# A helical minibinder against the esterase TesA

## The starting design

The starting design is a 94-residue helical minibinder directed at the esterase TesA from Gammaproteobacteria. All structures and binding outcomes described here come from prediction, and none has been measured.

Target sequence: MLLIGLVNTVQAKTLLVLGDSLSAAYGISPSEGWVSLMADRLSQESADYQVVNASVSGETTSGGLNRLPSLLATHTPQWVLIELGANDALRGTPISVIRENLSTLIELSLAADAQVLLIGIRIPSNYGARYGDAFFELFTEVADHYEVDRVPFLLENVALNWDLMQSDGLHPNAQAQPVILDNVWPFVERLLED

Starting binder sequence: SRRRRREEYEAEARELFEELTERLRSLRAEAGDPRVSDREVLWSSNFAVTMARNLIEQWRAHMNLEPRRERLRGLLDEALAARRRRERRERRER

Here is the predicted structure of the unmutated complex.
Amino acid sequence: MLLIGLVNTVQAKTLLVLGDSLSAAYGISPSEGWVSLMADRLSQESADYQVVNASVSGETTSGGLNRLPSLLATHTPQWVLIELGANDALRGTPISVIRENLSTLIELSLAADAQVLLIGIRIPSNYGARYGDAFFELFTEVADHYEVDRVPFLLENVALNWDLMQSDGLHPNAQAQPVILDNVWPFVERLLED
Amino acid sequence: SRRRRREEYEAEARELFEELTERLRSLRAEAGDPRVSDREVLWSSNFAVTMARNLIEQWRAHMNLEPRRERLRGLLDEALAARRRRERRERRER
Repeated sequence: MLLIGLVNTVQAKTLLVLGDSLSAAYGISPSEGWVSLMADRLSQESADYQVVNASVSGETTSGGLNRLPSLLATHTPQWVLIELGANDALRGTPISVIRENLSTLIELSLAADAQVLLIGIRIPSNYGARYGDAFFELFTEVADHYEVDRVPFLLENVALNWDLMQSDGLHPNAQAQPVILDNVWPFVERLLED
Repeated sequence: SRRRRREEYEAEARELFEELTERLRSLRAEAGDPRVSDREVLWSSNFAVTMARNLIEQWRAHMNLEPRRERLRGLLDEALAARRRRERRERRER
């Protein structure tokens, strides 16, 4: 009973990240990942923020759908960042299926009283990819439909810079992570102010 | 319906096949071009190589895609062989 009242007046404000290898720090130390860097920056602003990184390397939008209900129930987040779709694209998943899954992820999050930030993903278009263009535009279409904010392109200034990519040419390295955070941060600030 | 979803999948798969085969042909050409760096070859190819492997596996369930599946496998093998030959040349020049 001593300081329970003081602890109870400080409510954790939870931000859930539902992503794939790009958010799971694949191939680097977990503390170097952009989600960890975001958590560090938020903690400097307030002790009330908690970041739950529920990202899994290789995750698809379908895999995210299977996990999201229990994540919402367990963590009751105020904000959900959705960073999924790259693995769907690597599998050639039809755009209509990806759209439906992203829409459902947003709908579930909104129904749980969370605000949503959708993270835009681009795949290489250097082979004249009608699929790649449709995939990238999908994030704008879905975000506009649900009136949620969108990071335009997670890997902007990273994906075409070889020095910021791992030897597989698919995953950013540790030095890329602050750049990735800079792409996301203005939208996170806007999301938290609302 | 299940039939309509299958037809839609196969139509999109045919479009992906056309784009991906062009990319794999370009990879083979790039691997043989001394003006293209090793980083450019790897960077420009890994997404396409990964997608090709995934489609080859997925199309096992799609009899109507089998001729394309076999052609995609052949093009992937040729592109990867060209990349391996380039890597062997670079290793010997050390």

Binder helix 1 runs past target G92 and P94 to the stretch from Y127 to Y131. Helix 2 sets binder F47 among target A89, L90, I123, P124 and L170, while binder W43 reaches the region around target W162. Further along, binder N54 and Q58 hydrogen-bond to the backbone of target L90 and R91.

Each variant is built on the current lead, the best design so far, and compared with it. Swaps always refer to binder residues.

## Helices 1 and 2 across the site

The first variant, F47W, enlarges the aromatic ring lying among target A89, L90, I123, P124 and L170. Engineered into the starting design, the swap is predicted to loosen binding. W47 gives up target A89 and reaches Y127, and binder W43 picks up target P124. The indole may seat poorly in these surroundings.

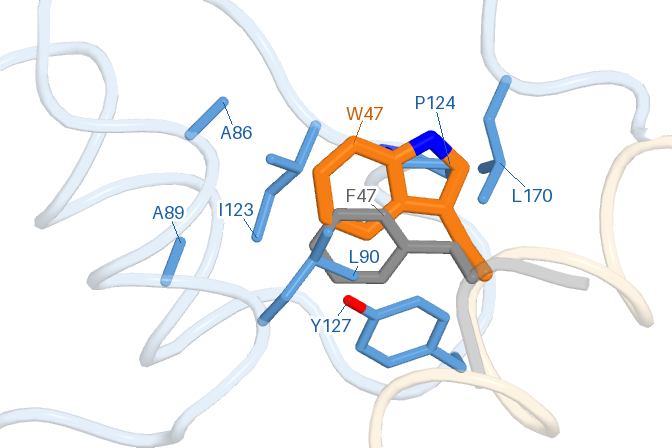
F47W beside target A89, L90, I123, P124, Y127 and L170, with the old side chain gray, the new one orange and target residues blue. In every panel, a dashed line is a polar contact in that particular model; the text follows the consensus of the predictions, so the two can differ.

Y9F removes the hydroxyl from a helix 1 tyrosine that rests on target P94. The predicted effect on affinity is strongly detrimental. The variant cannot be placed reliably on the target, which the original contact does not explain, since phenylalanine keeps the ring.

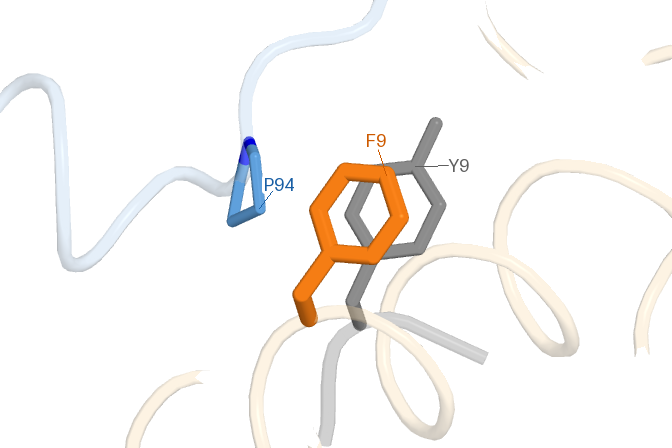
Y9F beside target P94.

The next variant combines E19F, R39W, N54Q and Q58W. Binder E19, N54 and Q58 hydrogen-bond to the backbone of target R130, L90 and R91, respectively, and binder R39 lies against target W162. The bottom line is much poorer predicted binding, with no dependable bound arrangement. Trading backbone-bonding groups for bulky rings could be responsible, but no swap can be singled out.

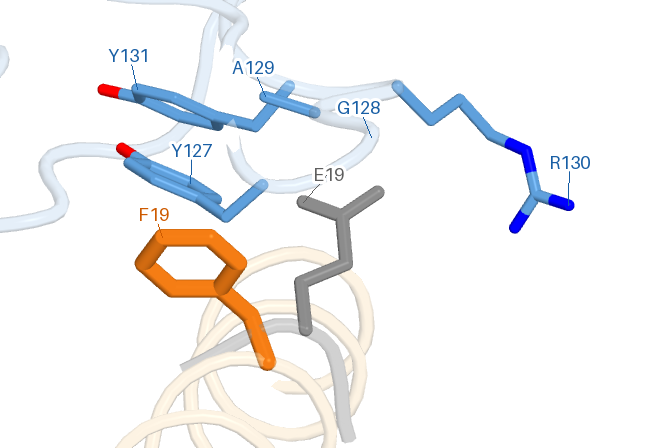
E19F near target A129, R130 and Y131, with the variant laid onto the earlier design's pose.

E12H, R39G, W43H and N46A come together. Binder E12 touches target P94 and bonds to the I95 backbone, R39 touches W162, W43 spans A159, L160, W162, M165 and G169, and N46 bonds to the D168 backbone beside L170. With these swaps in place, the binder plausibly binds better, by prediction, and the variant becomes the current lead.

Binder H12 bonds to the target G92 backbone and contacts P94 and Y131. H43 meets target P124 and A159, A46 sits on G169 and L170, and G39 only grazes L160 and W162. Binder E19 stops packing against target R130. Smaller side chains may let helix 2 settle more comfortably, although the credit belongs to the set.

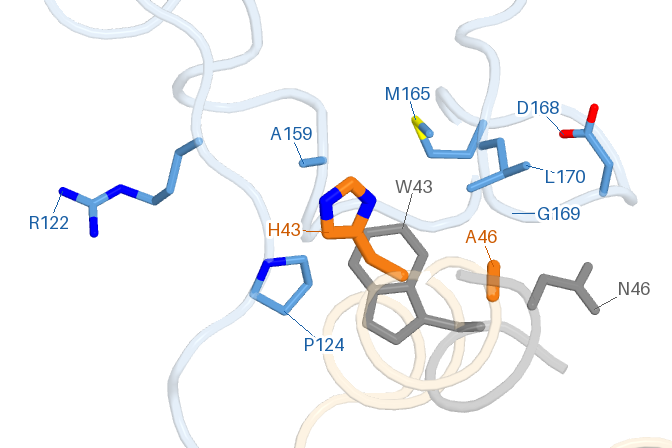
W43H and N46A near target P124, A159, M165, D168, G169 and L170.

## The surface around target G92, L90 and L170

L16F puts an aromatic ring where leucine contacts target G92 and Y131. Introduced into the current lead, it is predicted to weaken binding. F16 keeps the same partners, so the contacts offer no explanation, though leucine may simply match the space better.

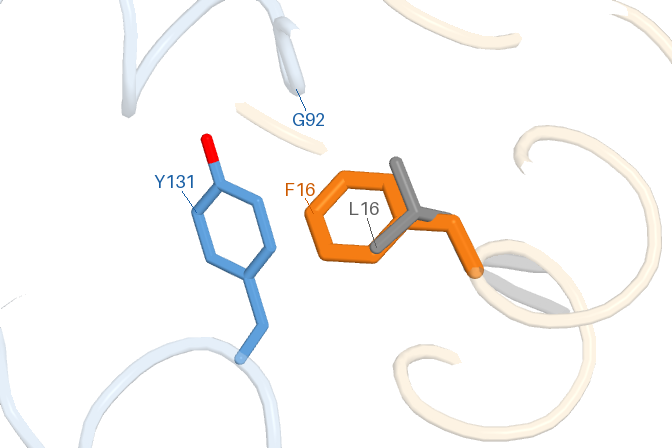
L16F beside target G92 and Y131.

A46T adds a branched, hydroxyl-bearing side chain where alanine lies on target G169 and L170. The expected effect on affinity is detrimental. T46 retains these neighbours, but binder F47 loses target L170, suggesting that extra bulk here disturbs the adjacent ring's packing.

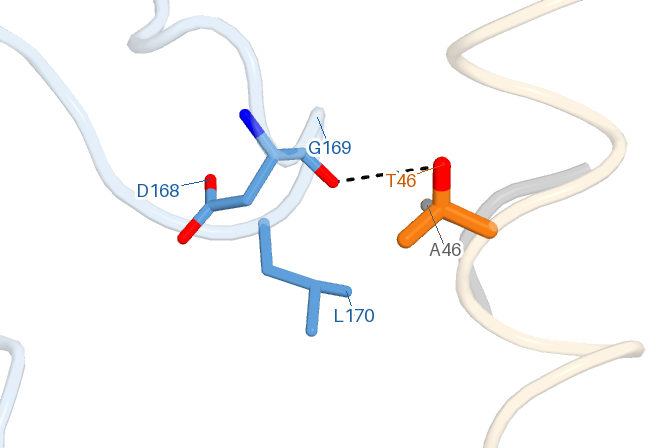
A46T beside target D168, G169 and L170.

F47W is now made in the current lead, where the phenylalanine touches target L90, I123, P124 and L170. The result is improved predicted binding, and the swap is carried forward. W47 keeps those partners and extends to target A86 and A89, covering more nonpolar surface. Because the same swap fares worse in the starting design, its value depends on context. The smaller binder neighbours H43 and A46 may give the indole room to seat.

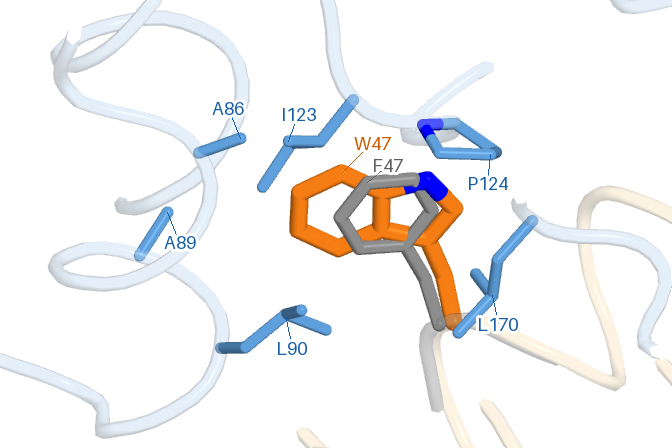
F47W among target A86, A89, L90, I123, P124 and L170.

S44I and T50Y enlarge small helix 2 residues that contact target P124 and L90, respectively. With both in place, the binder is expected to bind far worse. No credible complex emerges, perhaps because one or both side chains crowd the surface flanking binder W47.

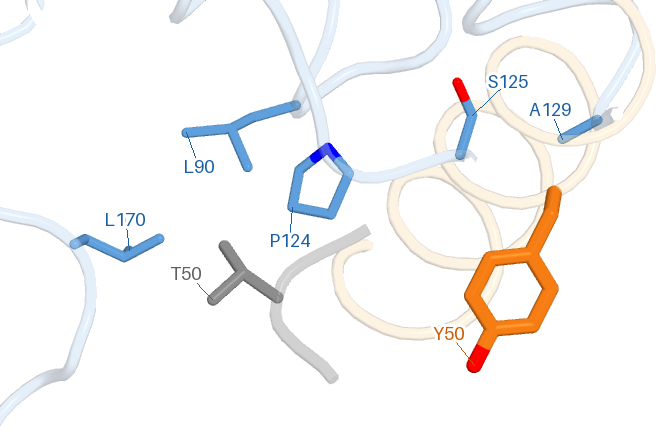
T50Y near target L90, P124, S125, A129 and L170, with the variant laid onto the earlier design's pose.

M51H replaces a methionine that lies against target L90 and Y131. In the current lead, this swap loosens modelled binding sharply. H51 holds target L90 but exchanges Y131 for G92. A rigid, polar imidazole probably bridges these hydrophobic side chains less well than a flexible thioether.

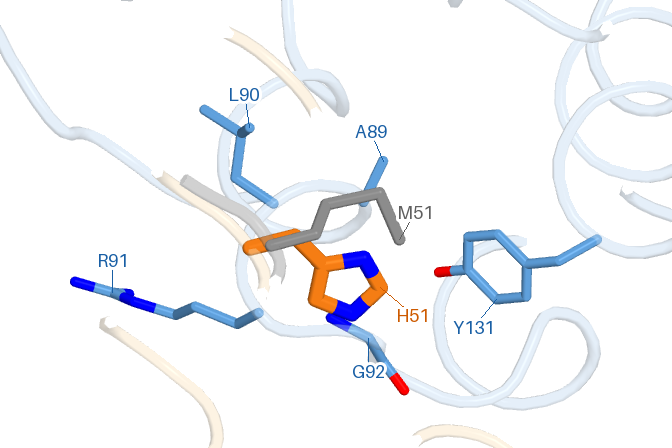
M51H near target L90, G92 and Y131.

## Around target P124, L160 and W162

E40D shortens an acidic side chain that rests on target L160. The computed effect on affinity is unfavorable. D40 only brushes target N126 and L160, and binder S44 loses target P124, although binder Y9 gains target V97. Glutamate's extra methylene likely supplies the reach needed to pack on the leucine.

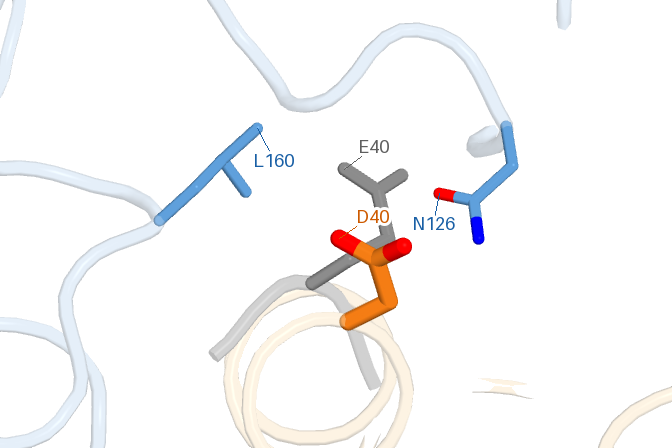
E40D near target N126 and L160.

W47R exchanges the indole nestled among target A86, A89, L90, I123, P124 and L170 for a charged side chain. The outcome is much poorer predicted binding. The binder finds no well-defined position, consistent with the cost of losing a broad ring and burying charge among nonpolar residues.

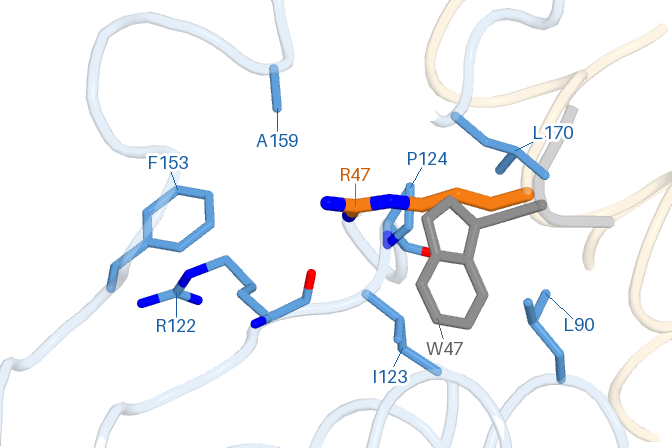
W47R near target L90, I123, P124 and L170, with the variant laid onto the earlier design's pose.

R23W replaces a helix 1 arginine that contacts target Y127. With it in place, the binder is predicted to bind better, and the variant becomes the current lead. W23 lies on target P124, and binder Q58 regains its bond to the target R91 backbone. Aromatic rings pack well against proline, which may tie helix 1 to the same patch that binder W47 occupies.

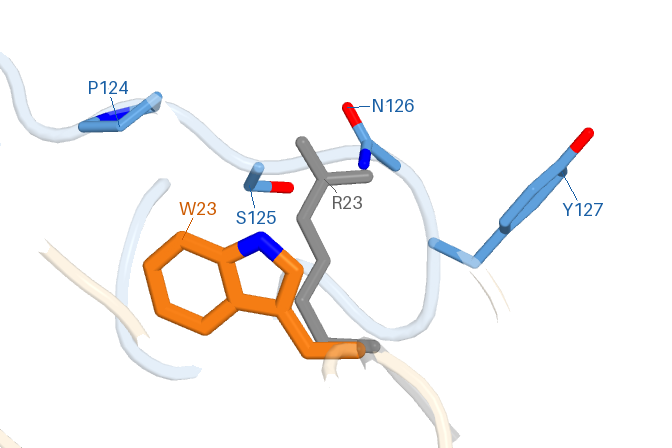
R23W beside target P124, S125, N126 and Y127.

E22A and E90A remove two carboxylates. Binder E22 has no persistent target partner, and binder E90, on helix 3, just skims target W162. Engineered into the current lead, the pair is predicted to tighten binding, and both swaps are retained.

A22 remains without a stable contact. Binder A90 and R94 now pack against target W162, and R94 forms a salt bridge with target D163. Meanwhile, binder S26, D38 and L42 lose target Y127, W162 and G169, respectively. Removing negative charge may ease the approach of the binder's C-terminal end to this aromatic and acidic edge, but neither swap is tested alone.

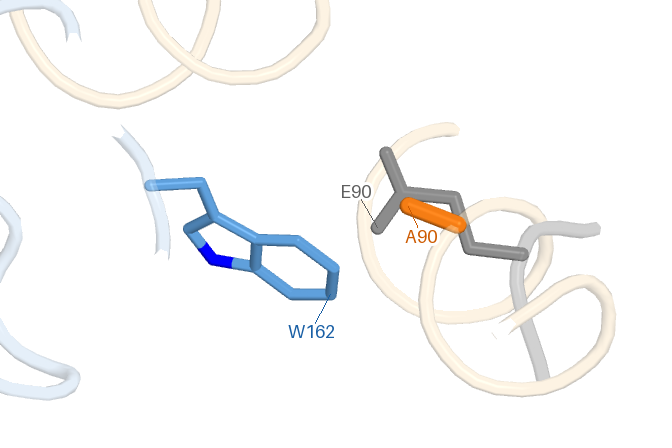
E90A beside target W162, with the old binder laid onto the new pose.

## Helix 1 and the margins of the site

The next variant carries E19P, A22V, T50V and R91I. Binder E19 bonds to the backbone of target R130 and Y131, A22 has no lasting contact, T50 touches target L90, and binder R91 grazes target W162. The predicted effect on affinity is detrimental.

Binder P19 contacts target Y127, as does L20. V22 stays unengaged, V50 keeps target L90, and I91 packs on W162, while binder H43 loses target P124. Proline cannot replace the glutamate's hydrogen bonds and may distort helix 1, a plausible but unisolated cause.

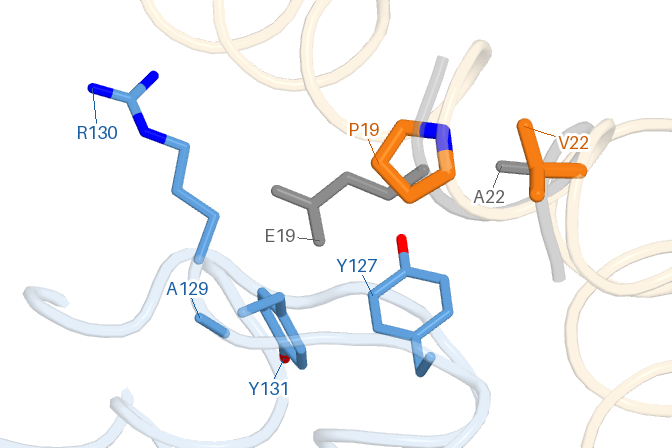
E19P and A22V near target Y127, A129, R130 and Y131.

L16N, A22T, Q58Y and R91Y are combined. Binder L16 packs against target G92 and Y131, A22 is unengaged, Q58 bonds to the target R91 backbone, and binder R91 skims target W162. Overall, predicted binding is far poorer.

N16 scarcely reaches its partners, and T22, Y58 and Y91 hold no consistent contacts. Binder E19 loses its packing on target R130 and its bond to Y131, and H43 loses target P124. New contacts from binder E8, Y9 and R94 to target S96, P94 and W162 apparently do not compensate. The lost leucine packing and glutamine bond may both contribute.

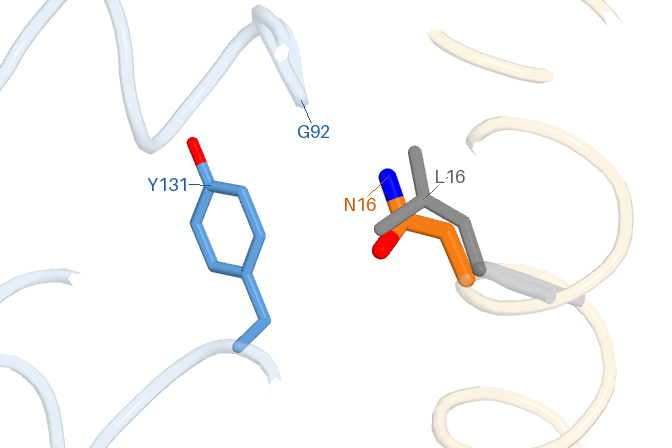
L16N near target G92 and Y131.

R35S shortens a binder loop residue with no regular target contact. With this swap, the binder is expected to bind about the same, and the current lead stands. S35 is likewise unengaged, as fits a position outside the interface, and a new hydrogen bond from binder E40 to target N126 brings no evident benefit.

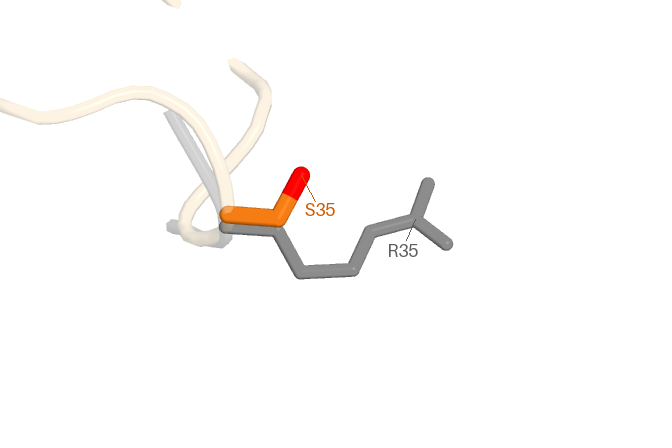
R35S, with no target residue close enough to be drawn.

H12L replaces the histidine that bonds to the target G92 backbone and contacts P94 and Y131. Built into the current lead, it is predicted to loosen binding. L12 keeps only target P94, suggesting that the imidazole's combination of ring packing and hydrogen bonding matters more here than hydrophobicity.

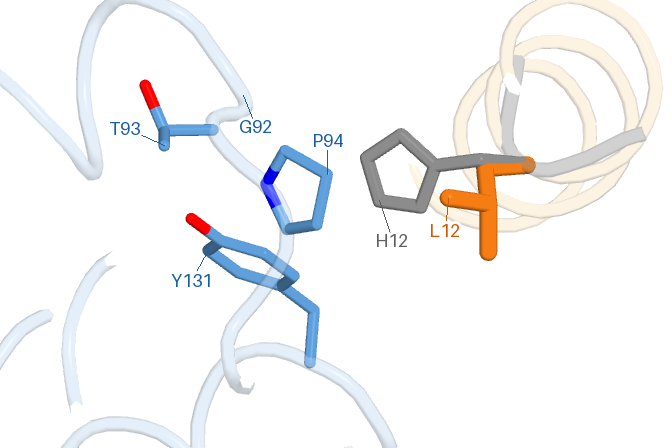
H12L near target G92, T93, P94 and Y131.

E19F, G39R, H43E and W47F are made together. Binder E19 bonds to the backbone of target R130 and Y131, and G39 grazes target A159, L160 and W162. Binder H43 contacts target P124, A159 and L160 and bonds to the G169 backbone, while W47 fills the nonpolar patch around target L90. The computed effect on affinity is strongly detrimental.

F19 touches target S125, A129, Y131 and G132 without the former bonds. R39 and E43 both lie on target W162, which binder L42 and A90 lose. F47 no longer reaches target A86, and binder S44 loses target P124. Helix 2 appears to shift, though the swaps cannot be separated.

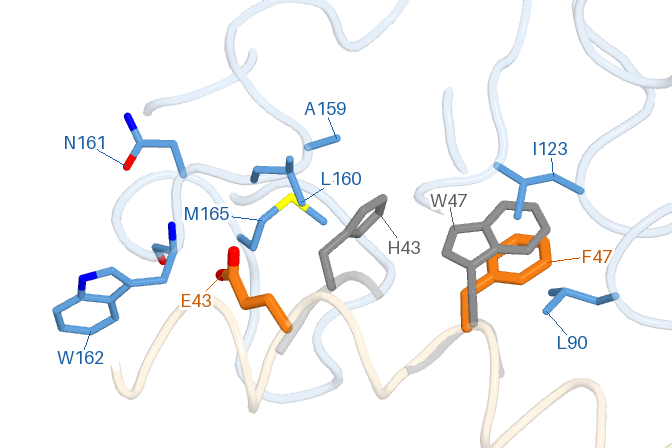
W47F and H43E near target L90, I123, A159, L160, W162 and M165.

## The best design

The best design carries E12H, E22A, R23W, R39G, W43H, N46A, F47W and E90A. It is predicted to bind far better than the starting design, with a confidently modelled interface.

Final binder sequence: SRRRRREEYEAHARELFEELTAWLRSLRAEAGDPRVSDGEVLHSSAWAVTMARNLIEQWRAHMNLEPRRERLRGLLDEALAARRRRERRARRER

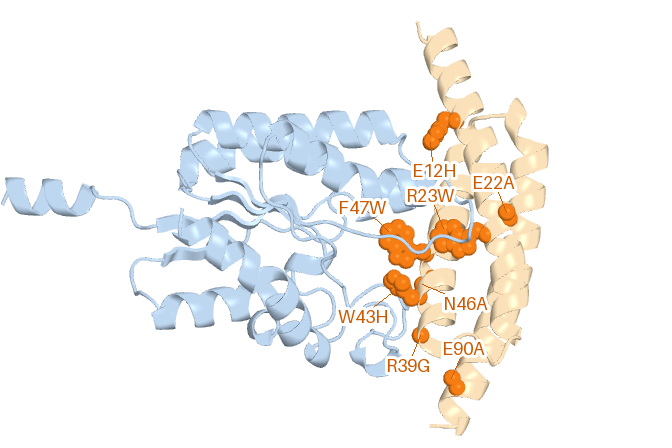
The whole final complex, with the target pale blue, the binder pale orange and side chains that differ from the start shown as orange spheres.

## What this target wants from a binder

The predictions favor a large aromatic at binder position 47, on the nonpolar patch formed by target A86, A89, L90, I123, P124 and L170. Tryptophan is preferred in the design that also has G39, H43 and A46. Binder W23 adds packing on target P124 and a hydrogen bond to N126, while L16 and M51 provide nonpolar contact with target Y131.

Around this core, the favored design hydrogen-bonds to the target backbone: binder H12 to G92, E19 to R130 and Y131, H43 to G169, N54 to L90, and Q58 to R91. At the edge, binder E40 reaches target L160, binder L42, A90 and R94 meet target W162, and R94 pairs with target D163.

Single swaps argue against arginine at binder position 47, histidine at 51, threonine at 46, phenylalanine at 16, leucine at 12 and aspartate at 40, and, in the starting design, against removing the Y9 hydroxyl. Combined swaps suggest, less firmly, avoiding bulk at binder positions 44 and 50 and keeping the backbone-bonding side chains at 19, 54 and 58.